The target is a DUF2249 domain-containing protein from Oceanospirillaceae: MPQLVHIDVSELEPPEPMATVLKSLQQLESDAALRVYHRRQPFPLFKLLDEMGYAYHCIELNYSEFAIYIWLKNEESLHDFCYQAANQELAS

The starting binder is a nanobody: QVQLVESGGGSVQAGGSLRLSCAASGYVESIVSIAWFRQAPGKGDERVAVIFIIPGITNYADSVKGRFTISQDNAKNTVYLQMNSLKPEDTALYYCASESFDDPDLNYINWGQGTQVTVSS

In silico complex, binder last:
């Protein structure tokens, strides 16, 4: 089973949310995914993720509540894993 | 503000090697990535390599893959470009640039002055 690592950056002040996400990705195993809880959509992060070879899937949980699933593009099994996890989270 | 200073340029025969340095100073904590660009005579700018300081991921232009290696020394706030198997086509002004958290669009806003690399046949 792939691992899903959770972090919460919603109460951090800029630039700490992006720095925390990047540090967590550094520590992440290649067959694991990262779920980030954030108070907004971090569009600059999405640009970086694409260039670094990460895929992401951002869902809106509520007003100003977002979950962002992040995984290495080359880990094809993680795509379905993250989308299923995100769909399950939205159904709750 | 971030300042970037390049060094290590020079002349070398084809097949040779050079190592360029990009030393960063100032608000280095804001740096997201450092990239090497080159401008050859009569051509536009080309980004040849980039390193994302955290988590240390690198990317290369197809024209230099397998020959150039970008790396970092965090203790010295310096990024290196190791250039091996140099070709006359690699002759250009090489300069580094950084993306930082301070730019909400993550544009390259900090640029070095450049260091000339000349590769002779």
């Amino acid at each position: 089973m792939p691992q899903l690592v959770h972090i919460d950056v919603s109460e951090l002040e800029p630039p700490e949310p992006m720095a925390t996400v990047l540090k967590s990705l550094q520590q992440l195993e290649s067959d694991a995914a990262l779920r980030v809880y954030h108070r907004r959509q971090p569009f600059p992060l999405f640009k970086l993720l694409d260039e670094m070879g990460y895929a992401y899937h951002c869902i809106e949980l509520n007003y100003s509540e977002f979950a962002i699933y992040i995984w290495l593009k080359n880990e094809e099994s993680l795509h379905d894993f993250c989308y299923q996890a995100a769909n399950q989270e939205l159904a709750s | 503000q971030v300042q970037l200073v390049e060094s290590g340029g020079g002349s070398v025969q084809a097949g040779g090697s050079l190592r360029l340095s990009c030393a960063a100073s100032g608000y280095v904590e804001s740096i997201v990535s450092i990239a090497w660009f080159r401008q050859a005579p009569g051509k536009g700018d080309e980004r040849v390599a980039v390193i994302f300081i955290i988590p240390g991921i690198t990317n290369y232009a197809d024209s230099v893959k397998g020959r150039f290696t970008i790396s970092q020394d965090n203790a010295k706030n310096t990024v290196y470009l190791q250039m091996n198997s140099l070709k006359p086509e690699d002759t250009a002004l090489y300069y580094c640039a950084s993306e930082s958290f301070d730019d909400p669009d993550l544009n390259y806003i900090n640029w070095g002055q450049g260091t000339q690399v000349t590769v002779s046949s």

The site is a largely helical, hydrophobic surface bordered by the target's Lys47 and Glu51. The binder's CDR2 covers target Leu22, Gln26 and Met52, CDR1 touches target Leu48, and CDR3 reaches target Pro15 and Pro44. Binder framework residue Arg47 forms a salt bridge with target Glu51.

Numbering is sequential along each chain and follows no antibody scheme. All structures and binding effects here are computed, not measured.

## Candidate 1: Phe52Asn

The bottom line on Phe52Asn is poorer predicted binding. In the starting design, this CDR2 ring lies against target Leu48, Glu51 and Met52. The asparagine variant cannot be placed reliably, so loss of hydrophobic cover is only a plausible explanation. Phe52 stays.

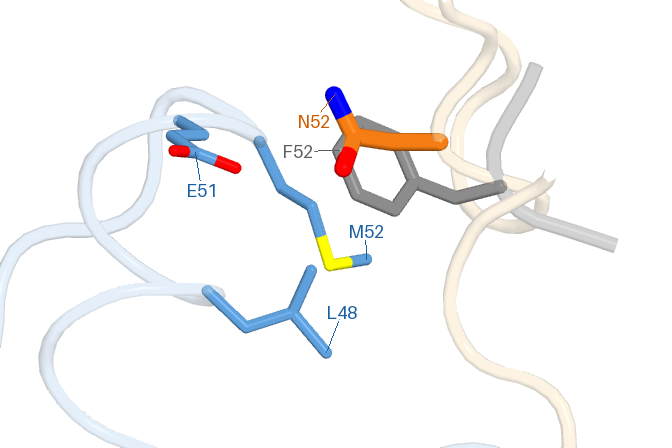
Phe52Asn beside target Leu48, Glu51 and Met52, with the old side chain gray, the new one orange and target residues blue. Only one of the repeated predictions is pictured each time, with dashes for its possible hydrogen bonds; the text counts only contacts that most of the models share.

## Candidate 2: Glu99Arg + Phe101Leu

The predicted binding call for Glu99Arg + Phe101Leu is a gain. In CDR3, glutamate only grazes target Lys47 and Leu48, whereas arginine forms a salt bridge with target Glu51. Leucine keeps the ring's contacts with target Pro15 and Met18 but gives up Ala19 and Leu22. The charge pairing may help, though the two effects are not separated here. Both substitutions enter the working design.

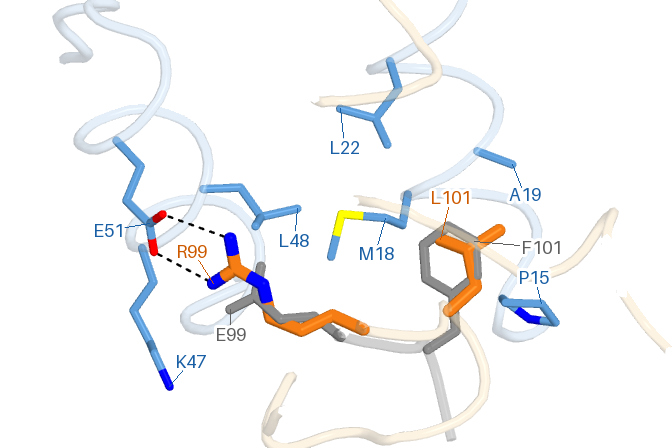
Glu99Arg + Phe101Leu with target Pro15, Met18, Ala19, Leu22, Lys47, Leu48 and Glu51.

## Candidate 3: Pro55Leu

Variant Pro55Leu has greatly increased predicted affinity relative to the working design. Leucine retains this CDR2 position's contacts with target Gln26 and Met52 and also reaches Leu25. Binder Ile54 gains a backbone hydrogen bond to target Gln26, while binder Ile57 leaves target Tyr54. A longer nonpolar side chain and a less constrained backbone probably seat the loop better. Leu55 is carried forward.

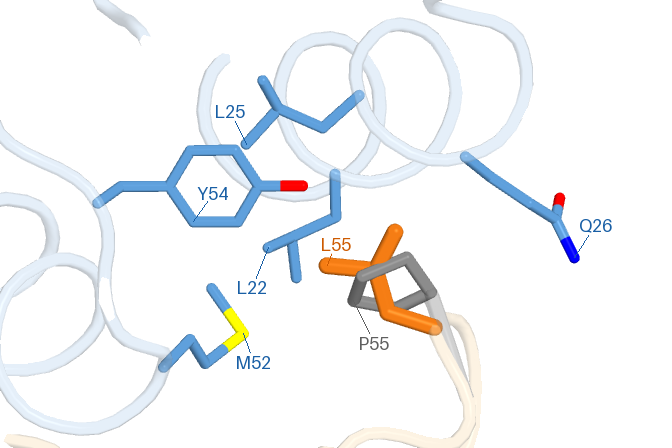
Pro55Leu with target Leu22, Leu25, Gln26, Met52 and Tyr54.

## Candidate 4: Val32Pro + Asp105Ser

With Val32Pro + Asp105Ser, modelled affinity falls sharply. Proline in CDR1 loses most of valine's packing against target Leu48, and serine in CDR3 lacks aspartate's backbone hydrogen bond to target Lys47. Either loss could matter, and neither substitution is kept.

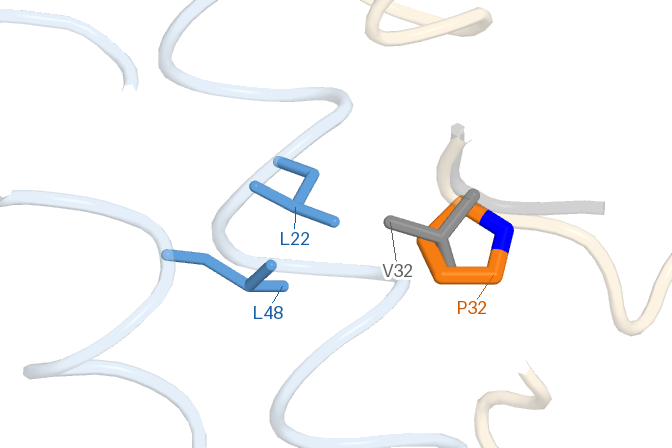
Val32Pro with target Leu22 and Leu48.

## Candidate 5: Phe52Leu

Were the binder to take on Phe52Leu, the expected result would be a large loss of binding. Leucine still meets target Leu48 and Met52 but trades Glu51 for Leu22. Binder Ser33, Val50 and Leu55 gain contacts, yet binder Ile54 loses its packing against target Leu22 and Gln26 and its hydrogen bond. The ring may help position the rest of CDR2, and it is retained.

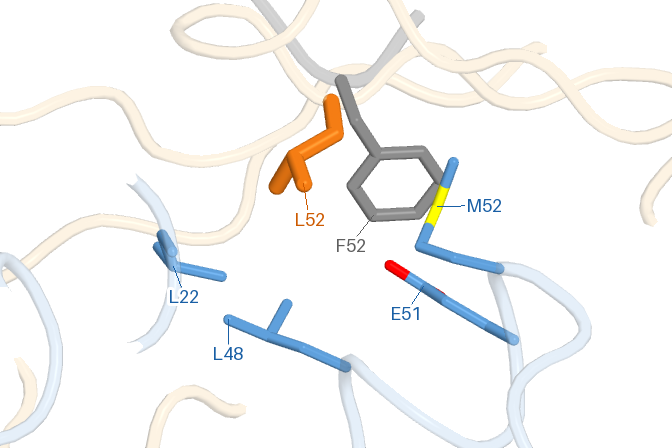
Phe52Leu with target Leu22, Leu48, Glu51 and Met52.

## Candidate 6: Ile54His + Leu101Gln

The bottom line on Ile54His + Leu101Gln is much poorer computed binding. Histidine preserves the contact with target Leu22 and the backbone bond to Gln26, but no longer packs against Gln26. Glutamine holds target Pro15 and loses Met18. Both bring polar groups to largely nonpolar contacts, a likely cost, and the pair is dropped.

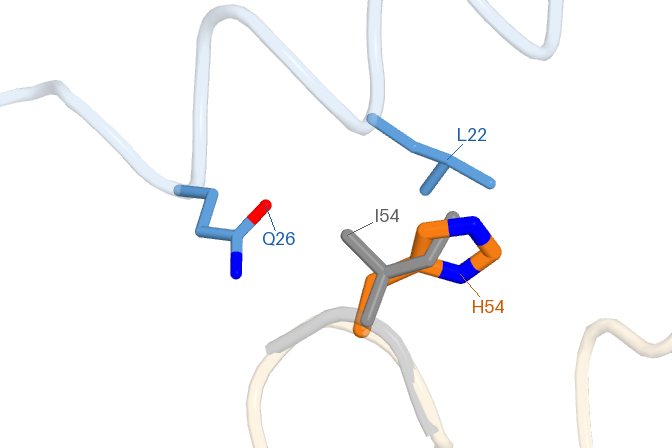
Ile54His with target Leu22 and Gln26.

## Candidate 7: Leu55Tyr + Arg99Val

The binding call for Leu55Tyr + Arg99Val is a large predicted loss, and the working design stands. No dependable model of the complex emerges. Valine cannot reproduce arginine's salt bridge to target Glu51, and tyrosine may be too bulky for leucine's place against target Leu25, Gln26 and Met52.

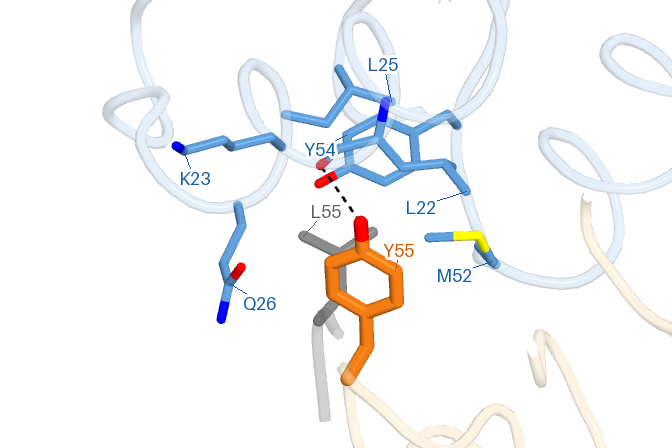
Leu55Tyr with target Leu22, Lys23, Leu25, Gln26, Met52 and Tyr54.

## Candidate 8: Pro104Lys + Leu106Ala

Variant Pro104Lys + Leu106Ala shows increased computed affinity. CDR3 position 104 hardly meets target Pro44 with either side chain. Alanine keeps leucine's contacts with target Pro44 and Leu48 and restores a backbone hydrogen bond to Lys47 seen in the starting design. Binder Leu101 shifts onto target Ala19, and binder Asp102 takes over target Pro15. The smaller residue may let the loop settle more closely. Both substitutions are carried forward.

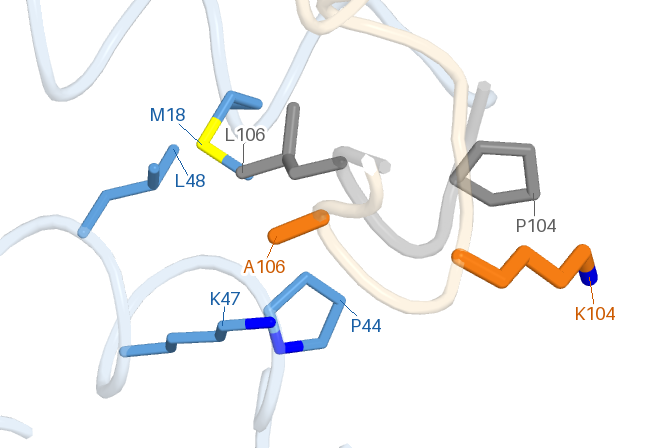
Pro104Lys + Leu106Ala with target Met18, Pro44, Lys47 and Leu48.

## Candidate 9: Phe52Tyr

With Phe52Tyr, predicted affinity falls. Phenylalanine now rests on target Glu51 and Met52. Tyrosine hydrogen-bonds to that glutamate and packs against target Leu48 and Met52, while binder Ala106 loses Leu48. The new bond may not repay the disturbed packing and the cost of taking a hydroxyl out of water. Phe52 remains.

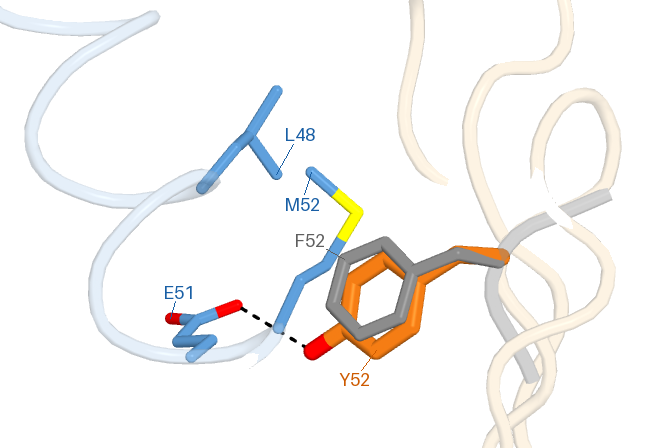
Phe52Tyr with target Leu48, Glu51 and Met52.

## Candidate 10: Ala106Leu

Were the binder to take on Ala106Leu, the predicted result would be a loss of binding. Leucine adds target Met18 to the Pro44 and Leu48 contacts, but binder positions 105 and 106 both lose their backbone bonds to target Lys47. Target Pro15 passes from binder Asp102 back to Leu101. Because binder Lys104 is unchanged, this reversal isolates a benefit of alanine, which stays.

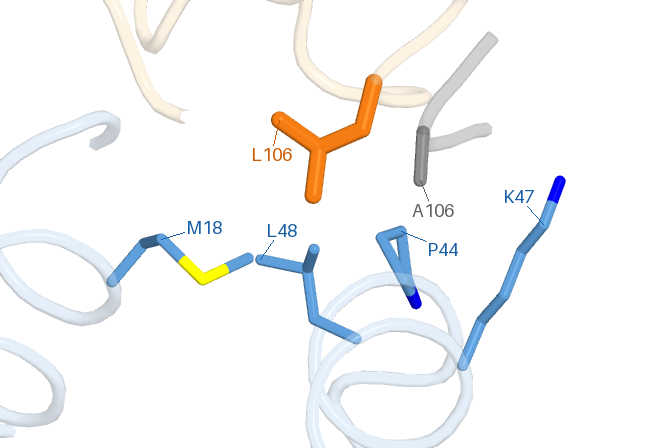
Ala106Leu with target Met18, Pro44, Lys47 and Leu48.

## Candidate 11: Ile54Phe + Asn59Tyr

The bottom line on Ile54Phe + Asn59Tyr is poorer modelled binding. Phenylalanine keeps isoleucine's contacts except the packing against target Gln26. Tyrosine moves position 59's hydrogen bond from the backbone of target Glu51 to that of Met52, against which it also packs. Binder Asn107 gains a bond to target Lys47. These mixed changes do not clearly explain the decline, and the pair is discarded.

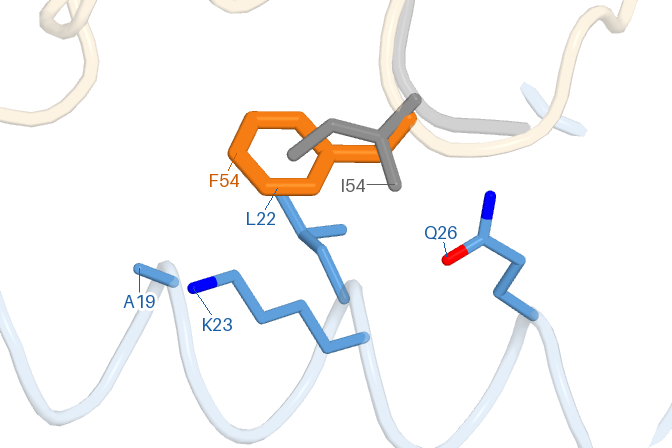
Ile54Phe with target Ala19, Leu22, Lys23 and Gln26.

## Candidate 12: Leu101Phe

The computed binding call for Leu101Phe is a loss. Leucine touches target Ala19, whereas the restored ring also spans Pro15, Met18 and Leu22. Binder Asp102, however, loses target Pro15. The broader footprint may come at the expense of the loop's overall fit, and Leu101 is retained.

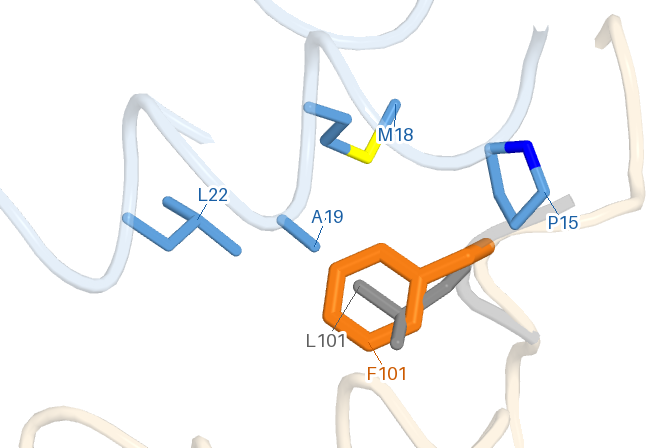
Leu101Phe with target Pro15, Met18, Ala19 and Leu22.

## Candidate 13: Arg99Leu

Variant Arg99Leu has greatly decreased predicted affinity. Leucine packs against target Leu48, and binder Leu101 regains target Pro15, but the salt bridge to target Glu51 disappears. That pairing appears to outweigh both the added packing and arginine's closeness to the like charge of target Lys47. Arg99 stays.

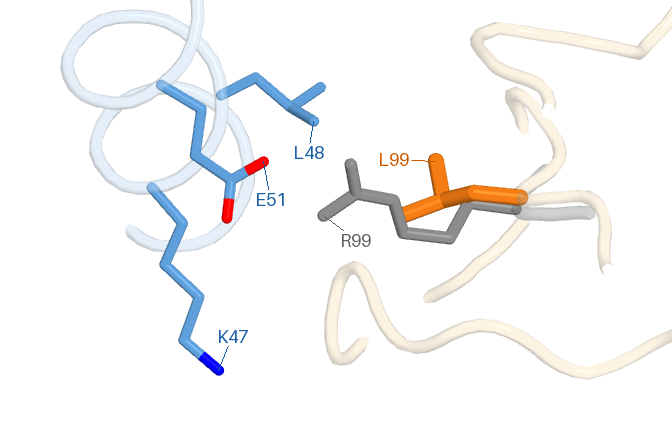
Arg99Leu with target Lys47, Leu48 and Glu51.

## Candidate 14: Ile57Met + Asn107Asp

With Ile57Met + Asn107Asp, expected affinity falls steeply. Methionine in CDR2 keeps target Met52 and adds Tyr54. Aspartate in CDR3 turns a marginal contact with target Lys47 into a salt bridge. These apparently favorable contacts do not explain the result, and neither substitution is adopted.

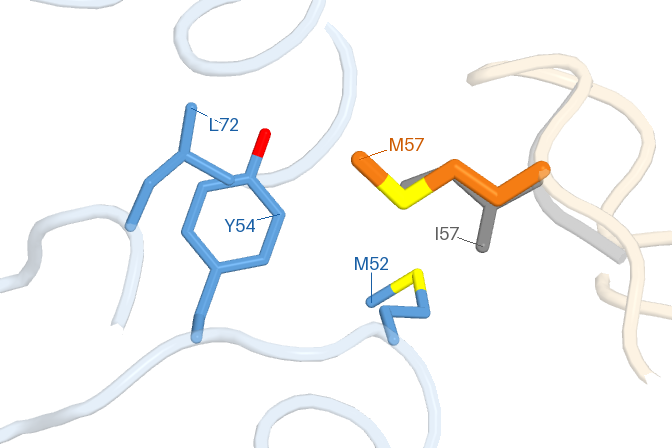
Ile57Met with target Met52, Tyr54 and Leu72.

## Candidate 15: Leu101Ile + Ala106Trp

Were the binder to take on Leu101Ile + Ala106Trp, the modelled result would be a large loss of binding. Isoleucine extends from target Ala19 to Pro15 and Met18. Tryptophan adds target Met18 and a hydrogen bond to the backbone of Pro44. As with Ala106Leu, the backbone bonds to target Lys47 vanish and binder Asp102 leaves target Pro15. Bulk at 106 is therefore suspect, though not isolated. The working design is unchanged.

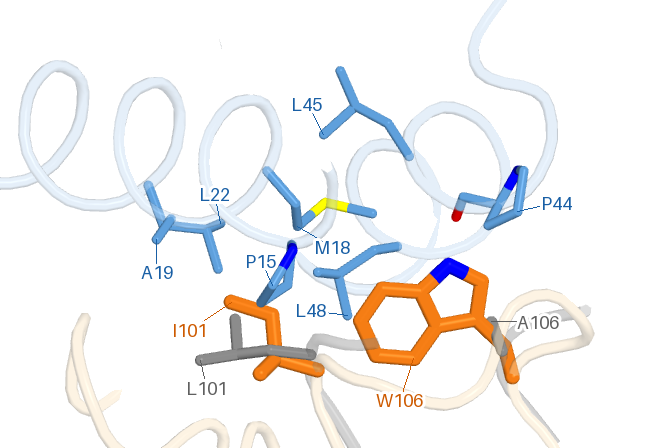
Leu101Ile + Ala106Trp with target Pro15, Met18, Ala19, Pro44 and Leu48.

## Candidate 16: Ile57Leu

The bottom line on Ile57Leu is poorer predicted binding. Both isomers lie against target Met52, so the contacts offer no explanation, although the different branching may alter the fit. Ile57 remains.

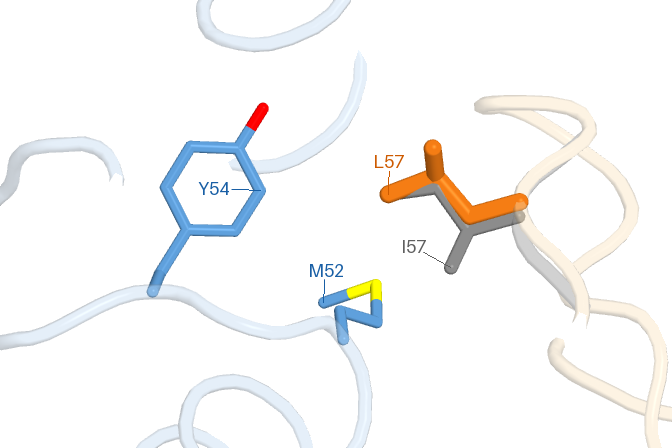
Ile57Leu with target Met52 and Tyr54.

## Candidate 17: Phe52Glu + Asp105Gly

The predicted binding call for Phe52Glu + Asp105Gly is a heavy loss. The binder's placement is uncertain, leaving only chemical inference. Glutamate would replace the ring on target Glu51 and Met52 with a charge that Glu51 repels, and glycine might loosen the backbone that bonds to target Lys47. Neither is kept.

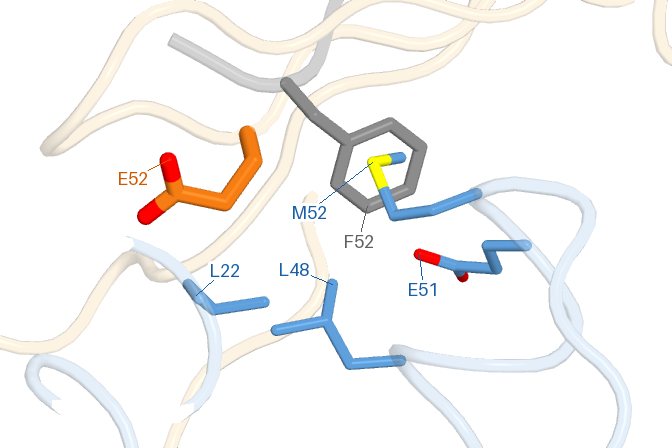
Phe52Glu with target Leu22, Leu48, Glu51 and Met52.

## Candidate 18: Phe52Trp

Variant Phe52Trp has far lower computed affinity than the working design. Tryptophan touches target Glu51 and Met52 just as phenylalanine does, so the contacts do not account for the drop. The larger ring may simply fit less well. Phe52 is retained.

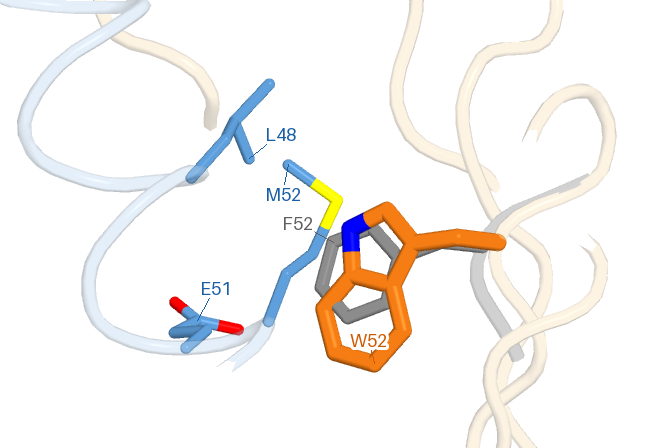
Phe52Trp with target Leu48, Glu51 and Met52.

## The resulting design

The best design carries Pro55Leu + Glu99Arg + Phe101Leu + Pro104Lys + Leu106Ala. It is predicted to bind far better than the starting nanobody, with a confidently modelled interface.

Its sequence is: QVQLVESGGGSVQAGGSLRLSCAASGYVESIVSIAWFRQAPGKGDERVAVIFIILGITNYADSVKGRFTISQDNAKNTVYLQMNSLKPEDTALYYCASRSLDDKDANYINWGQGTQVTVSS

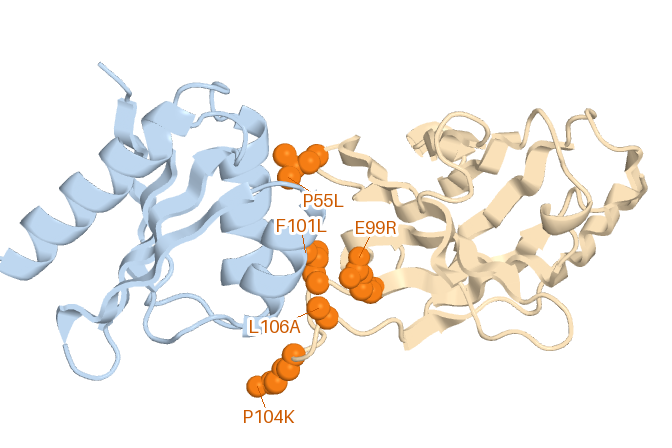
The whole final complex, with the target pale blue, the binder pale orange and side chains that differ from the start as orange spheres.

In CDR2, the predictions favor closely fitted hydrophobic side chains. Binder Leu55 reaches target Leu25, while Phe52 covers target Glu51 and Met52 and outperforms smaller, larger and more polar replacements. Isoleucine is preferred to leucine at binder position 57. Binder Val32, Ile54, Asn59 and Asp105 also persist, though their replacements appear only in paired substitutions.

In CDR3, the predictions favor Arg99, which joins binder Arg47 in pairing with target Glu51. They also prefer leucine to phenylalanine at 101, and a small alanine at 106, which appears to let the backbone of 105 and 106 bond to target Lys47. Binder Lys104 has no separately established benefit.

The changes to avoid are replacing the phenyl ring at 52, removing the charge at 99 and adding bulk at 101 or 106. Additional contacts often accompany weaker predicted binding on this surface, including when they come at the cost of existing backbone hydrogen bonds.